# Nanobody mutations against a DUF3052 domain-containing protein

The nanobody covered a mixed surface on its target, a DUF3052 domain-containing protein from Actinomycetes. The site took in a helical stretch of acidic, small and hydrophobic residues, a short piece of strand and several nearby loops.

Target sequence, possibly a single domain of the protein: MPRTIAEKLQIRPNTEVLFGPSTPEQRALLDPLPEGVILVDGIDRDTSDVAVMFARNRDELDALLIGTFPLFTTPKAIWIGYPKGNKADINRDSIWERAEEVGWTLNGNVSLSDTWSSVRLKRQD

Starting nanobody: QLQLVESGGGLVQAGGSMRLSCAASRNIDRFLVGWHRQAPGKQRELVAKIVIRYTYYADSVKGRFTISRDNTKNTVYLQMNSLKVEDTAVYYCAARDLKTLQQYWGQGTQVTVSS

Backbone model:
Amino acid sequence: MPRTIAEKLQIRPNTEVLFGPSTPEQRALLDPLPEGVILVDGIDRDTSDVAVMFARNRDELDALLIGTFPLFTTPKAIWIGYPKGNKADINRDSIWERAEEVGWTLNGNVSLSDTWSSVRLKRQD
Amino acid sequence: QLQLVESGGGLVQAGGSMRLSCAASRNIDRFLVGWHRQAPGKQRELVAKIVIRYTYYADSVKGRFTISRDNTKNTVYLQMNSLKVEDTAVYYCAARDLKTLQQYWGQGTQVTVSS
């Protein structure tokens, strides 16, 4: 059976996922969720296994990379969902460039739909 | 150049409430803005911050303090409820420009919680 989007993002049964503010469209991208998954919206949780956040533009990207992700202590995988297309304020290359500038590197990528993609962030050593 | 001015501090009894304000000299929509505090003999610690649609609270204040902003007034607030003696500190407003990473600080306002 093909892996679900949630499985590709390393979301496992009976775990907590830090899930940022989202539209109904963005929330639906994760369905179906594994059994027992709890989505939480506090960025200061110390029990979450995976974090999934969305950025539509450079300001939101900077808010995540600079203001939000540095506070995380427990997620083994941190994902930014972003819109596909040539009219978006950000794309994979500009996300990569900005991440490197402020202490992150990209170490994975998952397409979420025809209109959304995601990248995985890792702290630079 | 950004100037930050705190107000609203003072003396309050334990269990009481207080609201701090931080007025910025210009638009801060694209800044990471927050409140820090420093108790006597301790290091300055982050209390709460807000950036775009994300907020953060230290564990010691979660559920009691609320950060908010009014972009029309370039002002950030810290509503402090159920105050405890251990909340006694100088509270500082801070802002970081997301583009340049430059950090700015206010001069601080004293909050004293008496039992």

All structures were computer models, and the effects on binding were predicted from them rather than measured. Residues are numbered sequentially along each chain, not by an antibody scheme. Every mutation was in the binder, and each variant was made from the best design so far.

## Lys49 to Leu and Tyr54 to Lys

Lys49 became Leu and Tyr54 became Lys, both in CDR2. The starting design could not be placed reliably on the target, so the original contacts of all its residues were unknown. Predicted binding was reduced, and the pair was dropped. The variant had no dependable pose either, leaving the cause open.

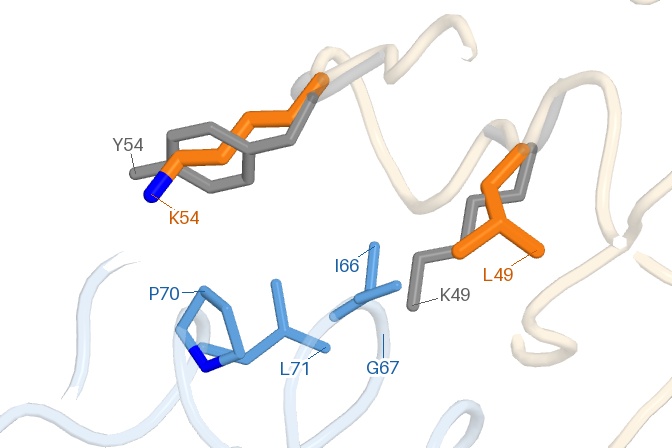
Lys49 to Leu and Tyr54 to Lys, with the old binder laid onto the new pose, old side chains in gray, new ones in orange and target Ile66, Gly67, Pro70 and Leu71 in blue. Only one of the repeated predictions is pictured each time, with dashes for its possible hydrogen bonds; only those that persist from model to model count as bonds in the text.

## Leu32 to Val and Arg53 to Gln

Leu32 in CDR1 was shortened to Val, and Arg53 in CDR2 became the uncharged Gln. Predicted binding was about unchanged, so the starting design stayed. This variant could be placed, however: Val32 rested against target Gly67, while Gln53 grazed target Pro21, Phe54 and Glu60.

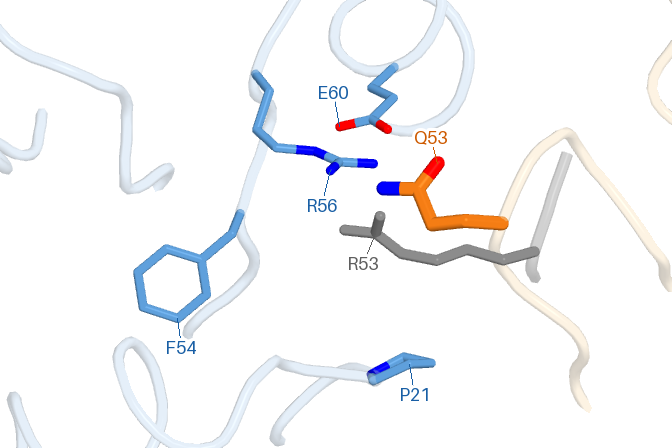
Arg53 to Gln, with target Pro21, Phe54, Arg56 and Glu60.

## Tyr57 to Asn

Tyr57 to Asn exchanged a CDR2 ring for a small amide. The variant was about as likely to bind, by the model, and was not kept. Its position on the target remained uncertain.

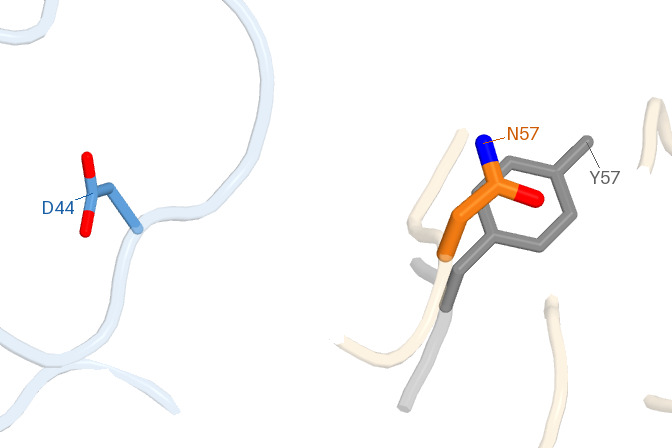
Tyr57 to Asn, with target Asp44.

## Tyr54 to Trp and Leu98 to Lys

Tyr54 was enlarged to Trp, while Leu98 to Lys put a positive charge in CDR3. Predicted affinity was lower, and both were discarded. No trustworthy contacts emerged to explain the loss.

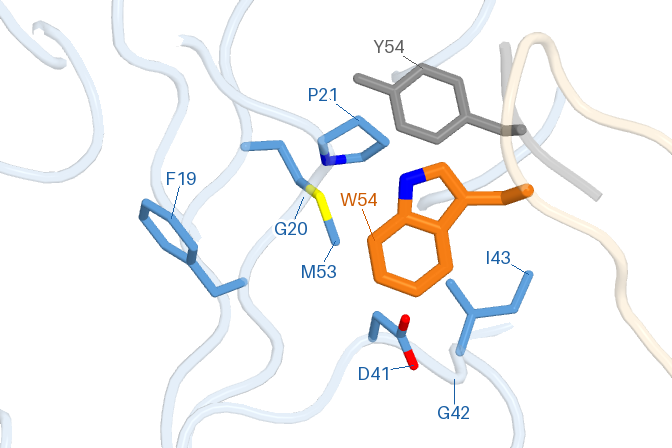
Tyr54 to Trp, with target residues including Phe19, Pro21, Ile43 and Met53.

## Tyr54 to Ile

Tyr54 alone was changed to the branched, aliphatic Ile. The result was a poorer predicted binder and was set aside. Although the pose was unresolved, the outcome suggested that hydrophobicity alone could not replace the tyrosine's ring and hydroxyl.

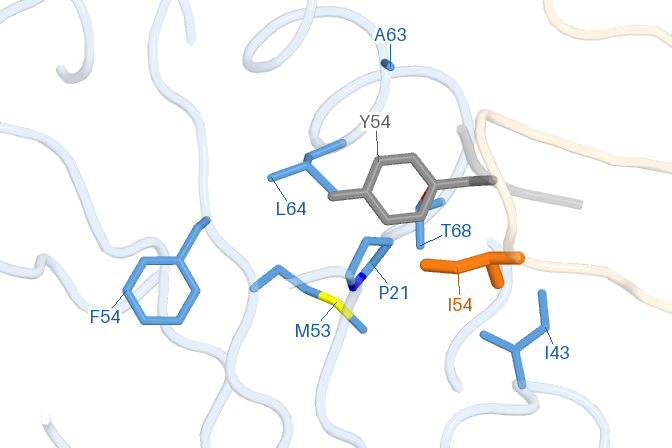
Tyr54 to Ile, with target residues including Pro21, Phe54, Ala63 and Leu64.

## Arg53 to Glu and Gln102 to Glu

Arg53 to Glu reversed a charge, and Gln102 to Glu added an acid in CDR3. This variant was expected to be a weaker binder and was dropped. Extra negative charge may have suited the acidic site poorly, but no reliable pose supported that reading.

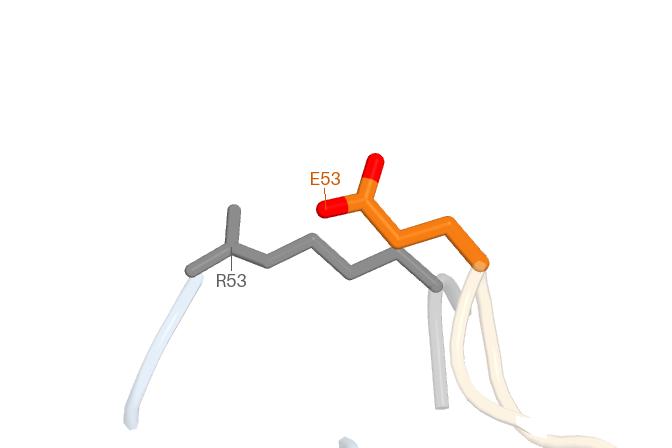
Arg53 to Glu, with the old binder laid onto the new pose and no target residue near enough to draw.

## Leu32 to Ile and Tyr54 to Leu

Leu32 became its isomer Ile, and Tyr54 became Leu. The model made this variant less likely to bind, so neither was retained. Loss of the tyrosine was a plausible cause, though the contacts were unknown and the two effects could not be separated.

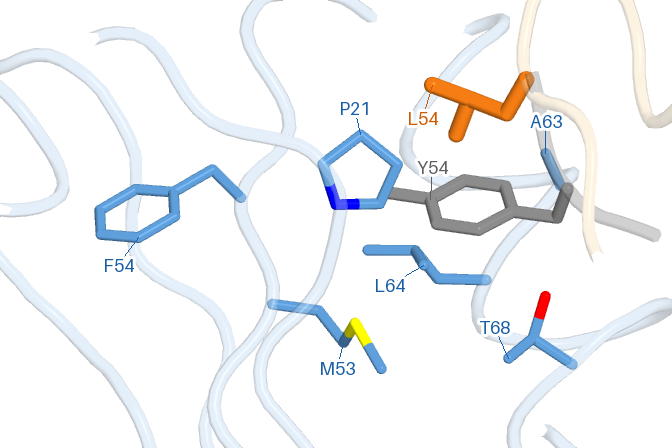
Tyr54 to Leu, with target residues including Pro21, Met53, Phe54 and Leu64.

## Leu32 to Thr and Tyr56 to Ile

Leu32 to Thr introduced a small polar side chain, and Tyr56 to Ile removed a CDR2 ring. Predicted binding was reduced, and the pair was rejected. The placement was too uncertain to show why.

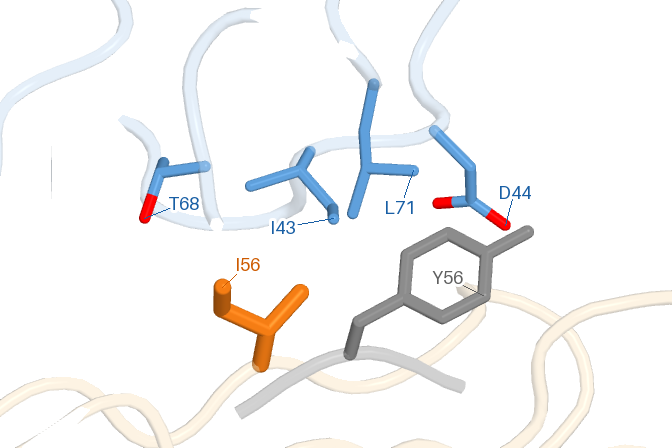
Tyr56 to Ile, with target Ile43, Asp44, Thr68 and Leu71.

## Arg30 to Asp and Ile52 to Thr

Arg30 in CDR1 became the oppositely charged Asp, and Ile52 in CDR2 became the more polar Thr. With lower predicted affinity, the variant went no further. Charge repulsion or lost hydrophobic surface could have contributed, but without a settled pose both were guesses.

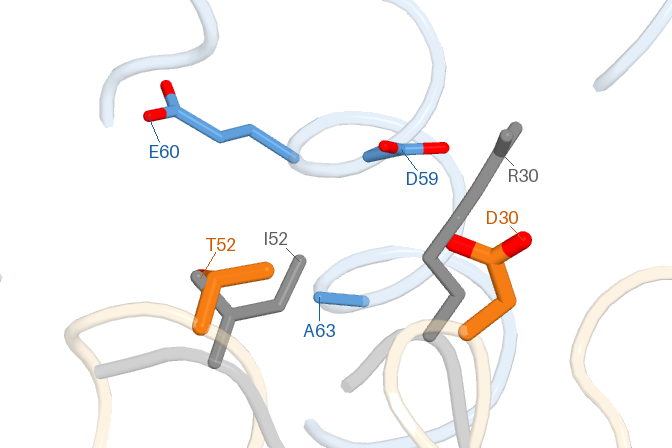
Arg30 to Asp and Ile52 to Thr, with target Asp59, Glu60 and Ala63.

## Arg30 to Gln and Leu32 to Ala

Within CDR1, Arg30 was neutralized to Gln and Leu32 was trimmed to Ala. This gave a poorer predicted binder with no clear interface to interpret. The starting nanobody remained the best design so far.

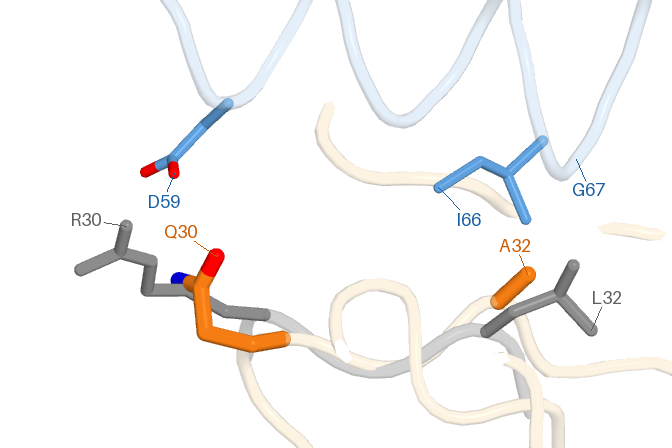
Arg30 to Gln and Leu32 to Ala, with target Asp59, Ile66 and Gly67.

## Thr55 to Ile and Gln103 to Glu

Thr55 in CDR2 became the hydrophobic Ile, and Gln103 in CDR3 became the acidic Glu. Predicted binding was improved, making this the best design so far.

The nanobody now had a defined pose, yet neither new side chain held a consistent contact with the target, so the contacts did not explain the gain. An indirect effect on loop shape was possible, and either mutation could have been responsible.

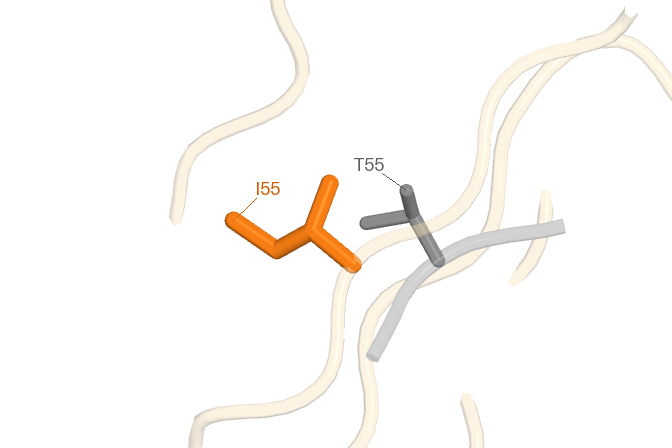
Thr55 to Ile, with no target residue near enough to draw.

## Tyr54 to Val and Tyr56 to His

Tyr54 became Val and Tyr56 became His. Tyr54 had nestled among target Pro21, Glu60, Ala63 and Leu64 and hydrogen-bonded to the backbone of target Phe54, while Tyr56 had leaned on target Ile43.

Predicted affinity was lower, and both tyrosines were retained. The variant could not be placed with confidence. Val probably lacked the reach to fill the space around position 54, and its side chain could not hydrogen-bond, although His56 may also have contributed.

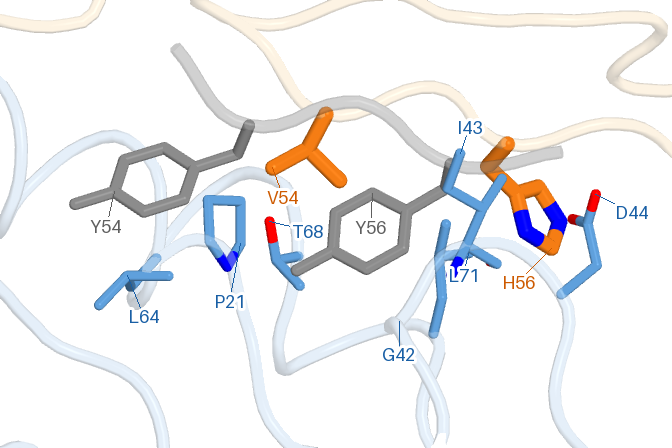
Tyr54 to Val and Tyr56 to His, with target residues including Pro21, Ile43, Leu64 and Leu71.

## Arg30 to Phe and Tyr54 to Lys

Arg30 to Phe was combined with Tyr54 to Lys. Arg30 had lain against target Asp59 in a salt bridge, and Tyr54 had sat between target Pro21 and the helix.

The variant was expected to be a far weaker binder and was discarded. No reliable pose survived. Giving up both a charge pair and a well-enclosed ring was the likely cause, with the share of each unknown.

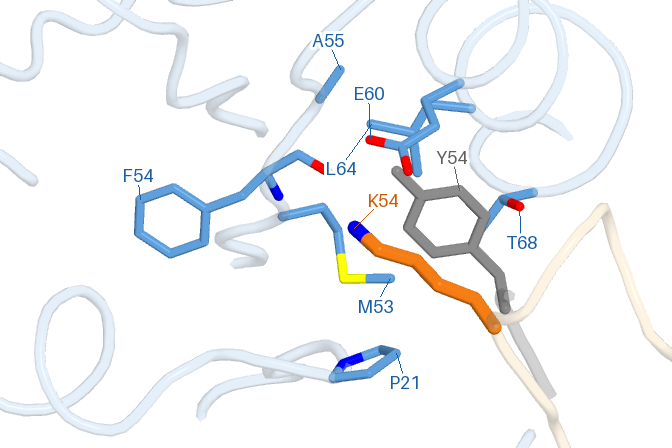
Tyr54 to Lys, with the variant laid onto the earlier design's pose and target residues including Pro21, Phe54, Glu60 and Leu64.

## Tyr54 to Arg

Tyr54, with its ring contacts and its hydrogen bond to the target backbone, was changed on its own to Arg. Predicted binding was greatly reduced, and the mutation was rejected.

The pose again became uncertain. Even with target Glu60 nearby, a flexible, charged chain apparently fitted poorly among target Pro21, Ala63 and Leu64. Together with the earlier substitutions, this pointed to a need for tyrosine's particular size, flat shape and polar tip.

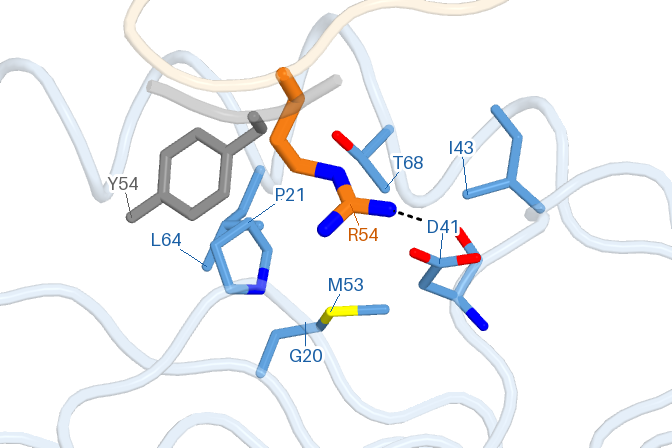
Tyr54 to Arg, with target residues including Pro21, Asp41, Ile43 and Leu64.

## Ile52 to Leu and Arg53 to Gln

Ile52 became Leu and Arg53 became Gln. Ile52 had touched target Asp59, Glu60 and Ala63. Arg53 had formed a salt bridge with target Glu60 and hydrogen bonds to the backbone of target Pro21 and Phe54, but it also lay near the positive target Arg56.

Predicted affinity was higher, and both mutations were carried forward. Leu52 kept the same partners, while Gln53 rested on target Pro21 and hydrogen-bonded to target Glu60. The neutral amide may have relieved repulsion while preserving a polar link. Gln53 had brought no gain alongside Val32 in the starting design, however, so Leu52's shape or the changed background could also have mattered.

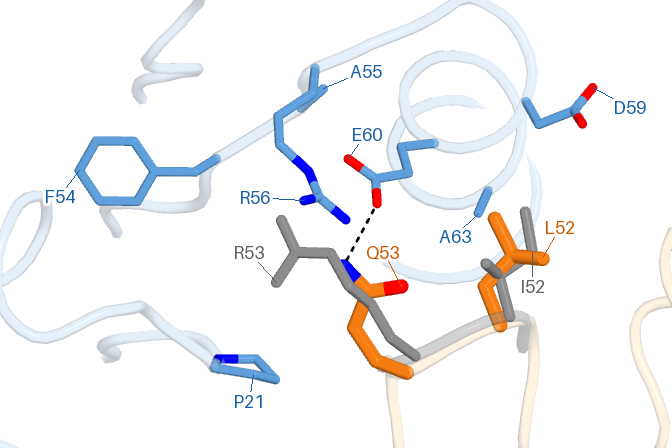
Ile52 to Leu and Arg53 to Gln, with target residues including Pro21, Arg56, Asp59, Glu60 and Ala63.

## Leu32 to Val and Leu98 to Met

Leu32 to Val was paired with Leu98 to Met. Leu32 had contacted target Gly67, and Leu98 had lain across target Asp62, Ala63 and Ile66. The variant was a better predicted binder and became the best design so far.

Both new side chains kept those partners, and a backbone hydrogen bond appeared between binder Met98 and target Arg98. Elsewhere, binder Tyr54 lost its contact with target Glu60. Flexible Met may have let CDR3 settle more closely against the helix, though its effect was not isolated from that of Val32.

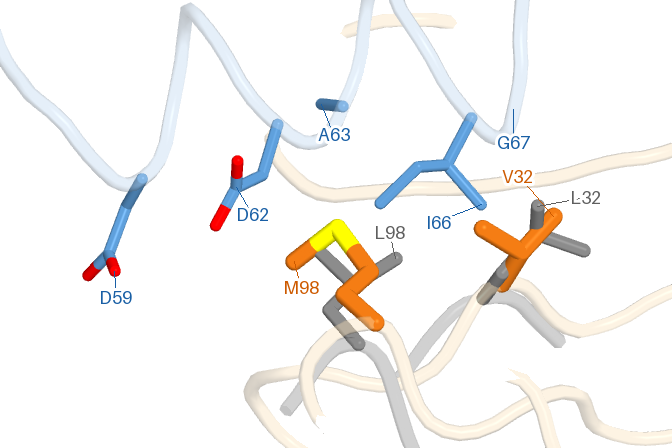
Leu32 to Val and Leu98 to Met, with target Asp59, Asp62, Ala63, Ile66 and Gly67.

## Lys99 to Arg

Lys99 in CDR3, which only brushed target Arg98, became Arg. Predicted binding was essentially unchanged, and Lys stayed. The new side chain made the same marginal contact, so exchanging one positive residue for another probably altered little.

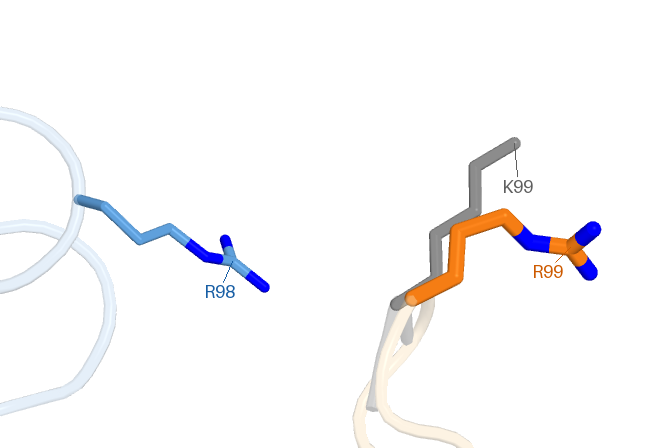
Lys99 to Arg, with target Arg98.

## Lys49 to Ser

Lys49, in glancing contact with target Gly67 and Leu71, was shortened to Ser. By the model, this variant was more likely to bind, and the mutation was kept.

Ser49 only skimmed target Leu71, while binder Tyr54 regained contact with target Glu60 and lost it with target Met53. Removing a long, charged chain beside a nonpolar patch may have eased the fit. Leu had also removed that charge earlier, but the accompanying Tyr54 to Lys could have masked any benefit.

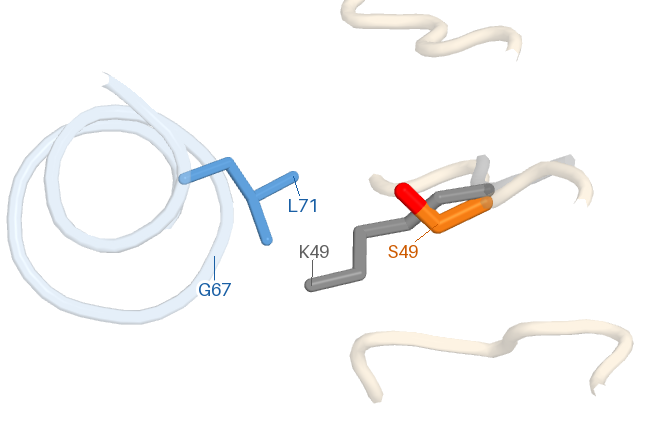
Lys49 to Ser, with target Gly67 and Leu71.

## The resulting design

The best design overall carried Leu32 to Val, Lys49 to Ser, Ile52 to Leu, Arg53 to Gln, Thr55 to Ile, Leu98 to Met and Gln103 to Glu. It was a far better predicted binder than the start, with a confidently modelled interface.

Final sequence: QLQLVESGGGLVQAGGSMRLSCAASRNIDRFVVGWHRQAPGKQRELVASIVLQYIYYADSVKGRFTISRDNTKNTVYLQMNSLKVEDTAVYYCAARDMKTLQEYWGQGTQVTVSS

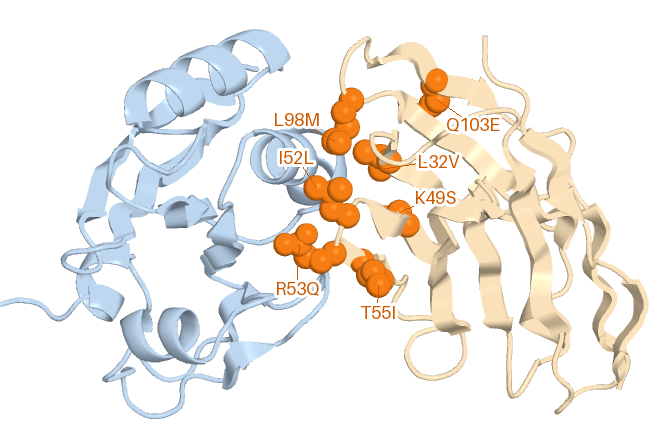
The whole final complex, with the target in pale blue, the binder in pale orange and side chains that differ from the start as orange spheres.

## What the target wanted from a binder

The predictions most clearly favored Tyr at binder position 54, lodged between target Pro21 and the helix and hydrogen-bonded to the backbone of target Phe54. They also favored designs with hydrophobic side chains along that helix: binder Val51, Leu52 and Met98 around target Ala63, Leu101 on target Ile66, Val32 on target Gly67, and Leu46 on target Leu71. Binder Tyr56 spanned target Ile43 and Leu71.

The favored polar arrangement paired binder Arg30 with target Asp59 and neutral Gln53 with target Glu60. Small Ser was preferred to Lys at binder position 49, and the Ile55 and Glu103 pair improved predicted binding without any lasting contact.

Above all, the predictions argued against replacing binder Tyr54, whether with an aliphatic or a charged residue. They also disfavored variants that lost Arg30 or Tyr56 or placed an acid at position 53, though those mutations were only tried alongside others. Binder Asp59 remained close to target Asp44 and Asp46, a possible repulsion that no variant tested.